The target was a DUF3617 family protein from Alphaproteobacteria.

Target sequence: MRRVLKLVAMVSAGAAVGLPAAAQAPELAMLGTLDKGAWTARIRPDGPTVRLCVRSGQEFIQMRHRQLNCDRFVVDDRAGEVTVQYTCRGHGYGRTSIRREGNRLVQIRSQGTEDGKPFSIDAEARYAGSC

Starting minibinder sequence: GKKTRPIIWLEPLDEKDKKNKVFIPGPIERDEKGKIIKLDLYNAKDLDIKQIIKKADEAAKKAKKKGKRLGTKKFRDKKSGKEYKLEVVIVED

Folding the sequences together gives this model.
Amino acid sequence: MRRVLKLVAMVSAGAAVGLPAAAQAPELAMLGTLDKGAWTARIRPDGPTVRLCVRSGQEFIQMRHRQLNCDRFVVDDRAGEVTVQYTCRGHGYGRTSIRREGNRLVQIRSQGTEDGKPFSIDAEARYAGSC
Amino acid sequence: GKKTRPIIWLEPLDEKDKKNKVFIPGPIERDEKGKIIKLDLYNAKDLDIKQIIKKADEAAKKAKKKGKRLGTKKFRDKKSGKEYKLEVVIVED
């Protein structure tokens, strides 16, 4: 005599029910936290200072190729440090890392080629007032 | 459907080598048959260039298969004996 036992399957709802989709930060959000205005970038070790007028914070990406509209690719986008690679077709490319030490202080490393010649920039940029 | 080219970056993994932490190889350009016709490498005289190209091609091919623009690979350079992180960024023409 076969006894058929029907078990009612217990449906377990996952603990993740009701989790909202997390809001995503804008791309390169750290650069937007930098104070807007004039900044002075000092190029190491004994290089010149460069004055920049900063609006978005993305002005630091192209320390070279400054007048060119280049293609950009965000390599790393952390709260304290971003790395962006850019390509200026026919004029070279660069890879820039920007590390935030405060809303008024950043460390910049930028390397690449400009018109067939290599460049390497290691700079500290500080807020310096109004443009 | 444009031609793509990887741009290759190398970073030493060992803390003692961090002064040379970024090498700036130029983009790899190839003809229609895949033969390399242009390769810009800087600060690379102590590196095994054939190995770097092979590792970069593998990383780029794997990234392309996954629909990604960033490929990465870690390796020990045979000529220098040093460990590197290789990154390739795939850029369209």
């Amino acid at each position: 005599m076969r006894r058929v036992l029907k078990l009612v399957a217990m449906v377990s709802a996952g603990a993740a029910v009701g989790l909202p989709a997390a809001a995503q930060a804008p791309e390169l959000a750290m650069l937007g936290t930098l104070d807007k205005g004039a900044w002075t970038a000092r190029i190491r070790p004994d290089g010149p200072t460069v004055r920049l007028c900063v609006r978005s914070g993305q002005e630091f990406i192209q320390m070279r190729h400054r007048q060119l509209n280049c293609d950009r690719f965000v390599v790393d986008d952390r709260a304290g440090e971003v790395t962006v690679q850019y390509t200026c077709r026919g004029h070279g490319y660069g890879r820039t890392s920007i590390r935030r030490e405060g809303n008024r202080l950043v460390q910049i490393r930028s390397q690449g080629t400009e018109d067939g010649k290599p460049f390497s920039i290691d700079a500290e940029a500080r807020y310096a007032g109004s443009c | 459907g444009k031609k793509t080219r990887p741009i290759i970056w190398l970073e030493p993994l060992d803390e003692k080598d961090k002064k040379n932490k970024v090498f700036i190889p130029g983009p790899i350009e190839r003809d229609e048959k895949g033969k390399i016709i242009k390769l810009d490498l800087y600060n690379a005289k102590d590196l095994d260039i054939k190995q770097i190209i092979k590792k970069a091609d593998e990383a780029a091919k794997k990234a392309k298969k996954k629909g990604k623009r960033l490929g990465t690979k870690k390796f020990r350079d045979k000529k220098s004996g040093k460990e590197y992180k290789l990154e390739v960024v795939i850029v369209e023409d």

All structures and binding effects described here were predicted by computation, and none were measured.

The first variant introduced F23L, P27D and E87T into the starting binder, which served as the initial template. F23 had no stable contact, P27 rested against target Y93, and E87 formed a salt bridge with target R95. The variant was predicted to bind worse and was set aside. It could not be placed reliably on the target, possibly because the short, neutral threonine could not replace the charge pairing with R95.

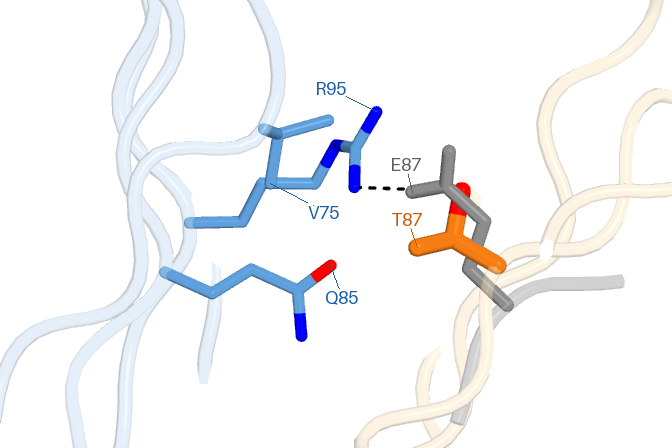
Binder mutation E87T beside target V75, Q85 and R95, with the old side chain in gray, the new one in orange and target residues in blue. Throughout, dashed lines are the polar contacts of just the one model drawn; the text follows the consensus of the predictions, so the two can differ.

F23L was next paired with P25F, at a strand position whose backbone hydrogen-bonded to target Y93. Predicted binding was essentially unchanged, and the template was retained. L23 made no lasting contact, while F25 lost the hydrogen bond and only grazed Y93, so the added ring apparently found little to bury against.

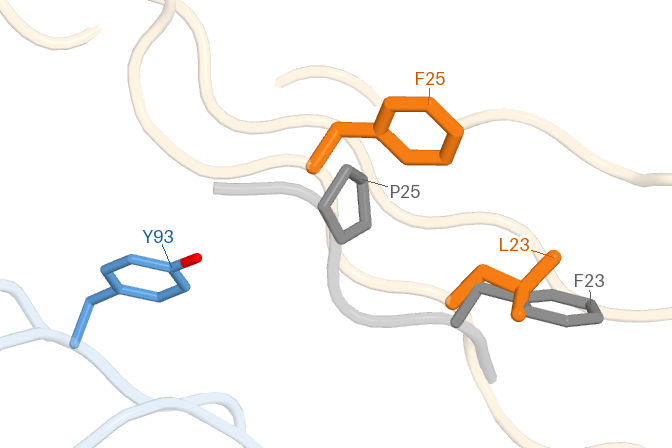
Binder mutations P25F and F23L with target Y93.

I24P and Y42L altered two strand residues, of which I24 lay against target Q111 and G112, and Y42 against target P118. The predicted effect was negative. The binder shifted, with P24 making a backbone hydrogen bond to target Y93, L42 still touching P118, and F23 settling onto Q111 and G112. Binder W9 lost its hydrogen bond and packing with target Q85, and V22 left Q111, losses that may have outweighed the gains.

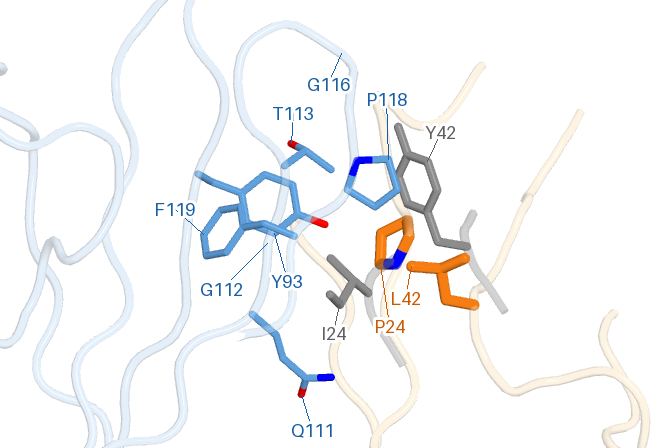
Binder mutations I24P and Y42L near target Y93, Q111, G112 and P118.

Another variant combined W9H, I24W and R69V. W9, on the first strand, hydrogen-bonded to target Q85 and lay across Q85, Y93, G94, R95 and Q111. I24 touched target Q111 and G112, and the loop residue R69 touched target F73. The mutations were predicted to diminish binding greatly. No dependable complex emerged, perhaps partly because histidine could not cover the surface spanned by tryptophan.

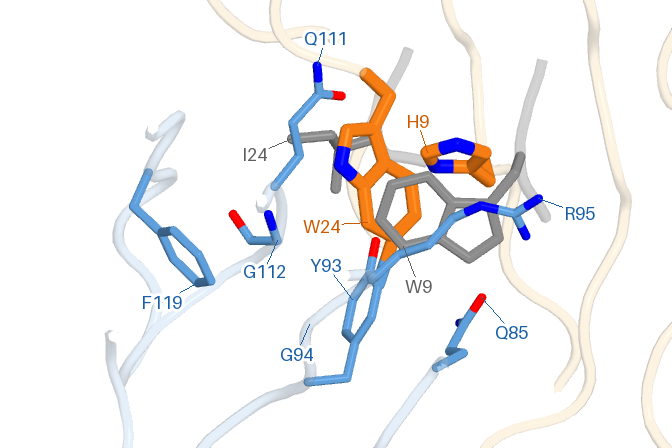
Binder mutations W9H and I24W near target Q85, Y93, R95 and Q111.

P25F, P27D and V91E were then made together. Both prolines contacted target Y93, and V91, in a loop near the C-terminus, leaned on target T87. This variant was predicted to bind far better and became the template. F25 now packed against target Y93 and G112, D27 both touched and hydrogen-bonded to Y93, and E91 hydrogen-bonded to T87. Binder F23 gained packing and a backbone hydrogen bond with target Q111, while V22 and I24 lost their packing there and W9 lost its packing with target Q85. Carboxylates are good partners for tyrosine and threonine hydroxyls, which may have helped, but no single mutation could be credited.

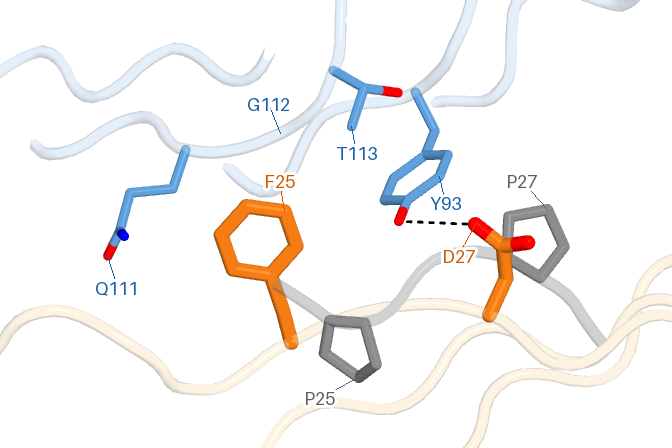
Binder mutations P25F and P27D with target Y93, Q111, G112 and T113.

On this template, I7L changed a loop residue touching target Q85 and Y93, and D93E lengthened the binder's terminal residue, which had no regular partner. The predicted effect was strongly negative. L7 kept both contacts and E93 gained a salt bridge with target R89, but binder D27 lost its hydrogen bond to Y93. These modest changes did not explain so large a decline.

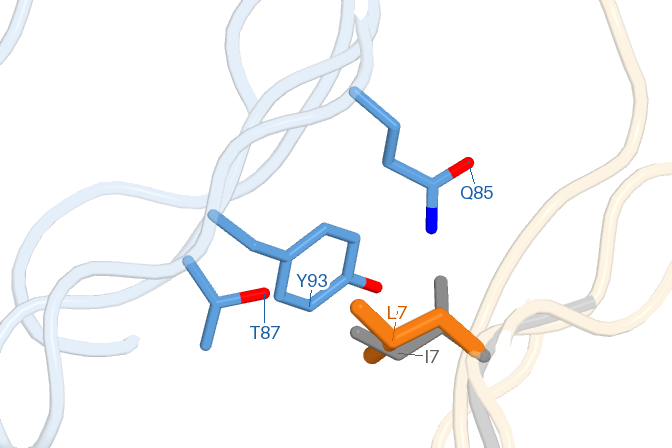
Binder mutation I7L with target Q85, T87 and Y93.

Y42W and L70E replaced strand residues that contacted target T113 and P118, and target F73, respectively. The variant was predicted to bind much worse, and its position on the target was uncertain. A charge against the nonpolar F73 ring was a plausible cause, as was crowding by the larger tryptophan.

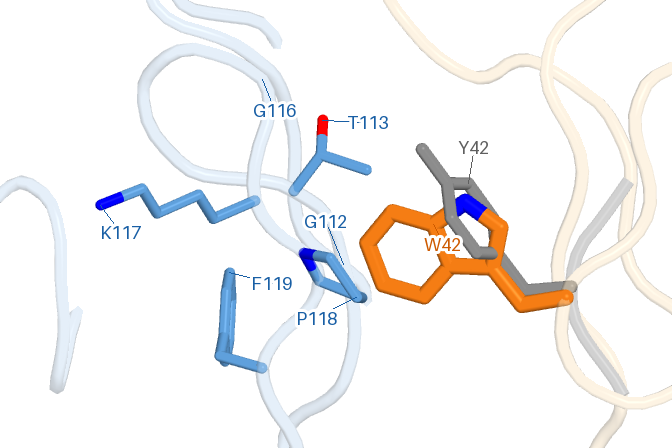
Binder mutation Y42W, overlaid on the template's pose, near target T113, P118 and F119.

F23Y added a hydroxyl to the ring touching target Q111, while V89A shortened a strand residue lying against target F73 and Q85. Together they were predicted to diminish binding sharply. Y23 preserved the interactions with Q111, whereas A89 reached only F73. Thinner packing at position 89 was thus the more visible explanation, although it was not tested alone.

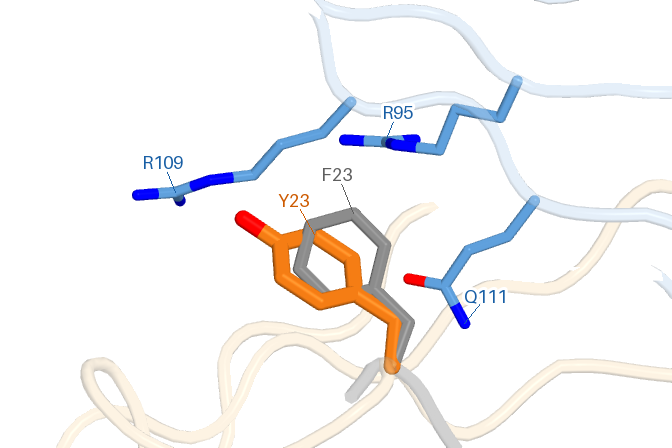
Binder mutation F23Y with target R95, R109 and Q111.

Two loop positions were changed in K21R and R69L. K21 had a backbone hydrogen bond with target R109, and R69 rested on target F73. The predicted effect was large and negative, and no reliable binding mode was found. Branched leucine may have been a poor substitute for arginine, whose long chain and flat end can lie along an aromatic ring.

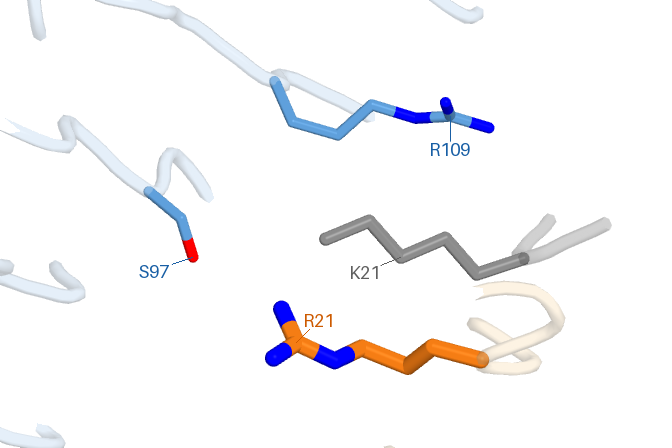
Binder mutation K21R, overlaid on the template's pose, with target S97 and R109.

R69A and L70F altered adjacent residues that both contacted target F73. This variant was predicted to bind far worse. Its placement was unresolved, but shrinking one side chain and enlarging its neighbor may have spoiled the fit around the ring.

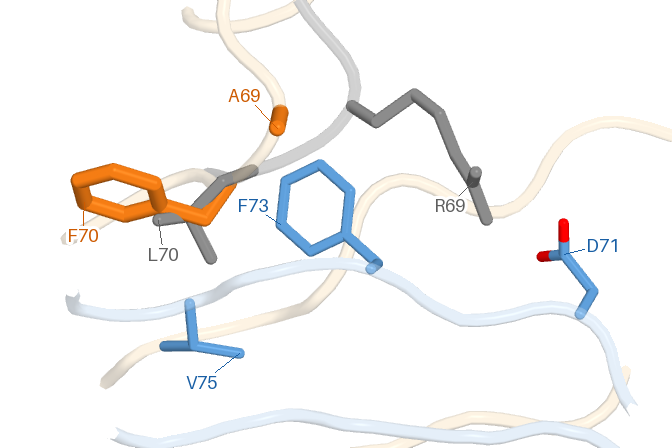
Binder mutations L70F and R69A, overlaid on the template's pose, with target D71, F73 and V75.

K21T, R69V and D93I respectively changed the backbone partner of target R109, a residue covering target F73, and the binder's free terminus. They were predicted to diminish binding severely, leaving no trustworthy complex. Every variant that replaced R69 shared this result, suggesting a need for arginine there, though each carried other mutations.

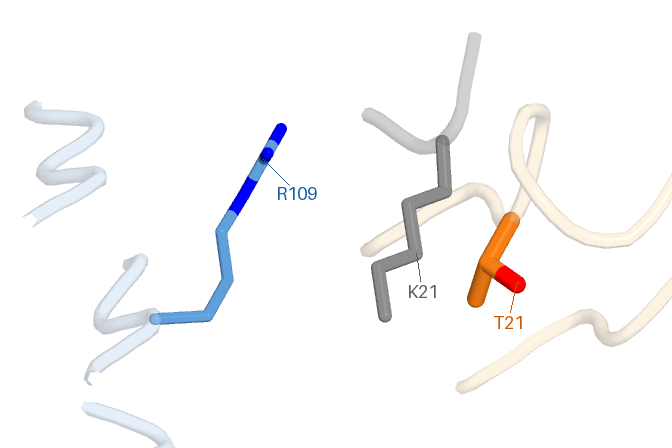
Binder mutation K21T, overlaid on the template's pose, with target R109.

I7M was combined with E87T, altering the contact with target Q85 and Y93 as well as the salt bridge to target R95. The predicted effect was strongly negative. The binder had no well-defined position, as in the earlier E87T variant, which pointed tentatively to the missing charge.

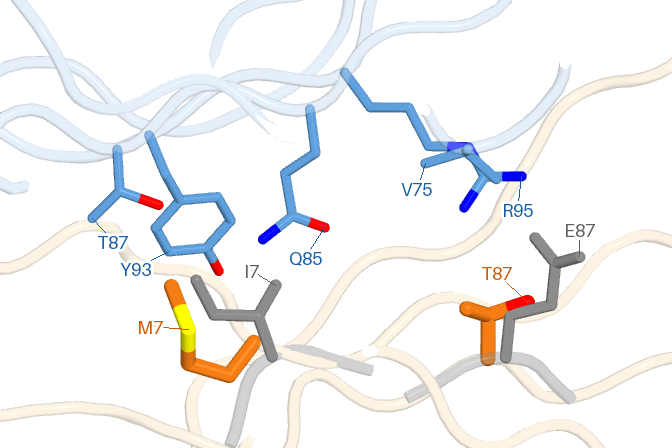
Binder mutations I7M and E87T, overlaid on the template's pose, near target Q85, Y93 and R95.

F23N and E87N put asparagine in place of the residues engaging target Q111 and R95. The variant was predicted to bind much worse, and its contacts could not be assigned reliably. A small neutral amide probably supplied neither the nonpolar surface of phenylalanine nor the reach and charge of glutamate.

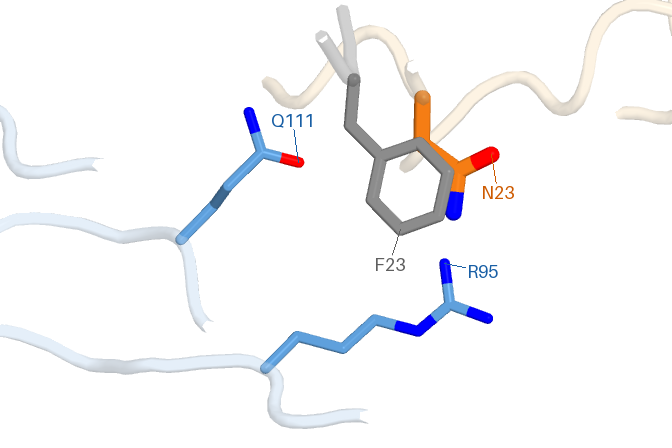
Binder mutation F23N with target R95 and Q111.

W9Y, V22D and L70I followed. W9 hydrogen-bonded to target Q85 and covered Y93, R95 and Q111, the loop residue V22 brushed target R109 and Q111, and L70 met target F73. These mutations were predicted to diminish binding greatly. Y9 packed against Q85, Y93 and R95 but hydrogen-bonded to the backbone of R95 and Q111 instead of to Q85. D22 remained peripheral, I70 kept F73, and binder I7 lost Q85. The rearrangement around Q85 may have been costly.

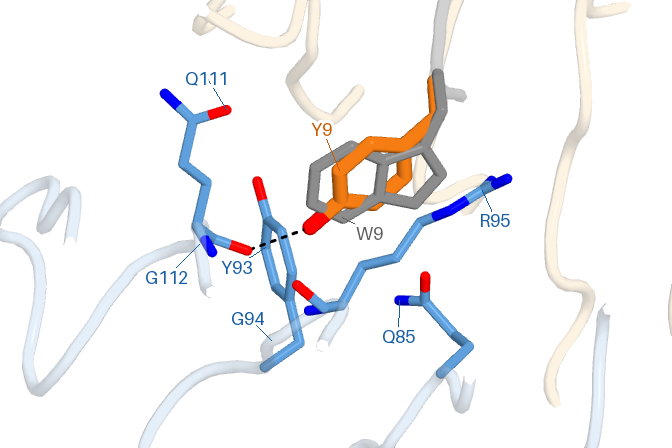
Binder mutation W9Y near target Q85, Y93, R95 and Q111.

R5E reversed the charge of a loop residue that skimmed target Y93, and F23L replaced the ring against target Q111. The pair was predicted to boost binding and was carried forward as the new template. E5 had no persistent contact, and L23 retained both the packing and the backbone hydrogen bond with Q111, so neither required a ring. Binder K21 gained a backbone hydrogen bond to Q111 and L70 reached target V75, although I7 lost target Q85 and D27 its hydrogen bond to Y93. A more negative binder may have suited this arginine-rich surface, but the two mutations were not separated.

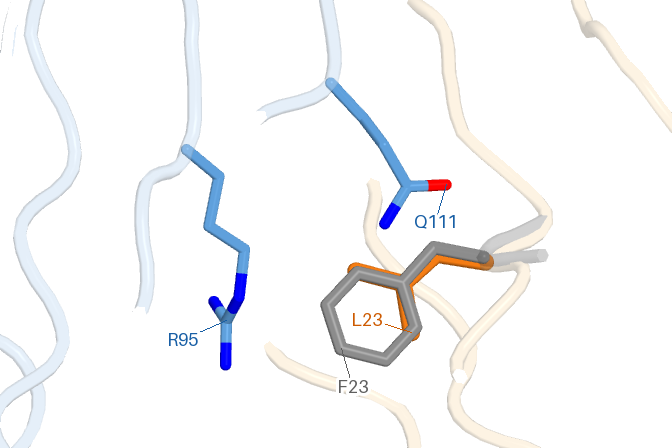
Binder mutation F23L with target R95 and Q111.

E15D, in the first helix, and L41V, in the third strand, shortened residues that had no sustained contact with the target. The predicted effect was strongly negative. Neither new residue engaged the target, yet binder K21 lost its backbone hydrogen bonds to target R109 and Q111, and L70 lost target V75, while D27 regained its bond to target Y93. The mutations may have acted indirectly, through the binder's fold.

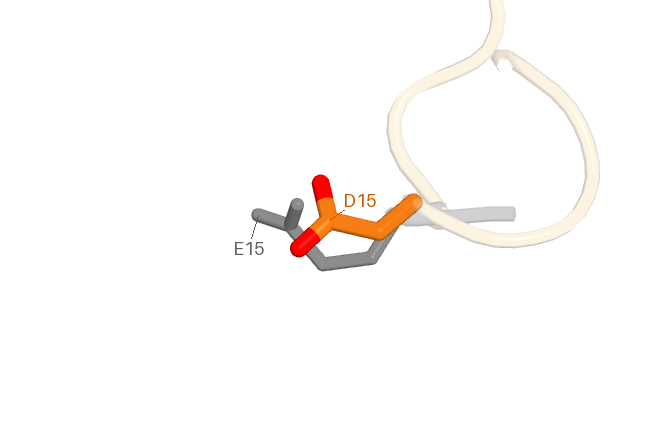
Binder mutation E15D, with no target residue near enough to be drawn.

E15D, away from the interface, was also tried with E87T, at the partner of target R95. This variant was predicted to bind far worse and had no dependable placement. Since the preceding E15D variant had still formed a defined complex, loss of the salt bridge was the likelier source of that uncertainty.

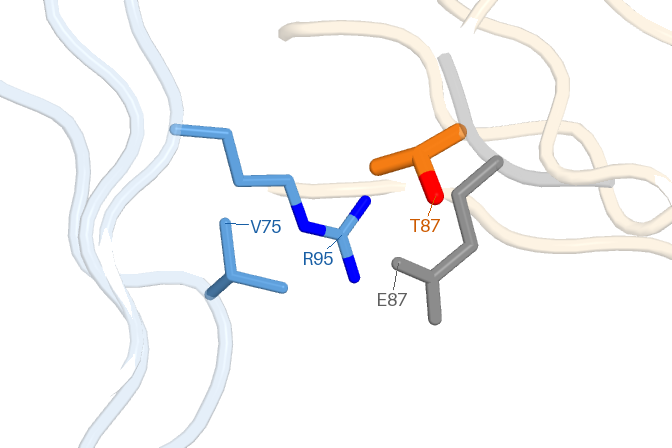
Binder mutation E87T with target V75 and R95.

I7P, K21R and D27N were introduced together. I7 lay against target Y93, which D27 touched only lightly. K21 rested on target R109, made backbone hydrogen bonds to R109 and Q111, and sat near the like-charged target R99. The mutations were predicted to diminish binding sharply. Yet P7 kept Y93, N27 hydrogen-bonded to it, R21 added a salt bridge with target E81 to the existing interactions, and binder W9 regained packing with target Q85. The contacts did not account for the outcome.

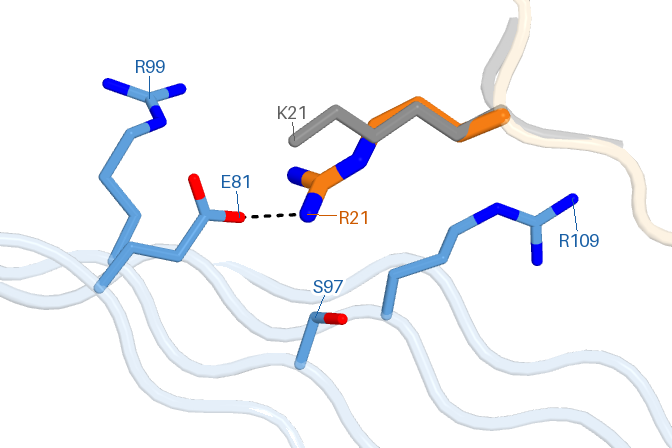
Binder mutation K21R with target E81, S97, R99 and R109.

W9Q, G26V and L70W changed three strand positions. W9 engaged target Q85, Y93, G94, R95 and Q111, G26 grazed Y93, and L70 lay against target F73 and V75. The variant was predicted to bind much worse, and no credible complex was obtained. Removing the broad ring at position 9 while adding bulk at the other two sites probably disrupted the fit.

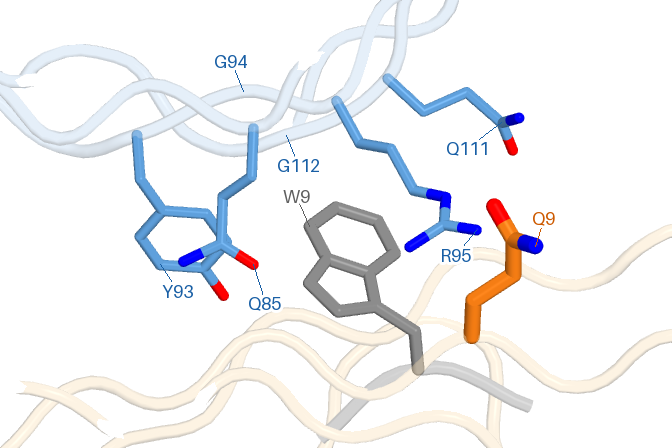
Binder mutation W9Q, overlaid on the template's pose, near target Q85, Y93, R95 and Q111.

The best design overall carried R5E, F23L, P25F, P27D and V91E. It was predicted to bind far better than the starting binder, and its interface was modelled with confidence.

Final sequence: GKKTEPIIWLEPLDEKDKKNKVLIFGDIERDEKGKIIKLDLYNAKDLDIKQIIKKADEAAKKAKKKGKRLGTKKFRDKKSGKEYKLEVVIEED

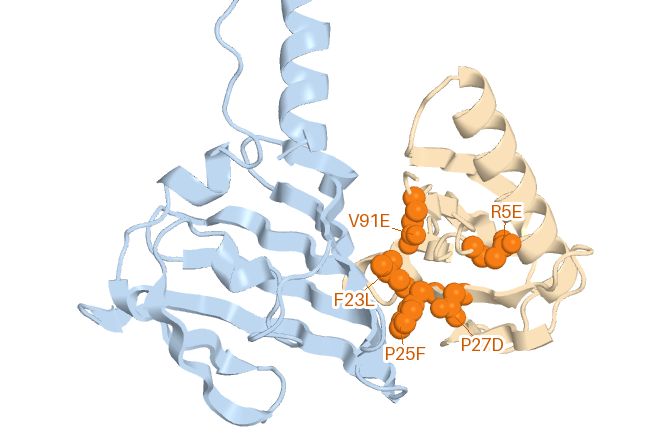
The final complex, with the target in pale blue, the binder in pale orange and side chains that differ from the start as orange spheres.

Taken together, the predictions favored a binder that covered the target's exposed strands, with tryptophan at position 9 spanning target Q85, Y93, G94, R95 and Q111, and glutamate at 87 pairing with R95. Around target F73 they favored binder R69 and the medium-sized aliphatic residues L70 and V89. Binder I7 and F25 supplied nonpolar surface for target Y93, and Y42 covered target T113 and P118. The loop bearing K21 and L23 held target R109 and Q111 through backbone hydrogen bonds, with either leucine or phenylalanine able to pack at 23. Acidic residues at binder positions 5, 27 and 91 accompanied the predicted gains, although none was a principal contact in the final complex.

The predictions disfavored variants that neutralized binder E87, replaced W9, I7, K21, Y42 or R69, shrank V89, or changed the charge, size or branching of L70. Because mutations always came in combination, these preferences remained inferences. An added salt bridge did not ensure better predicted binding, and even conservative mutations outside the interface could diminish it.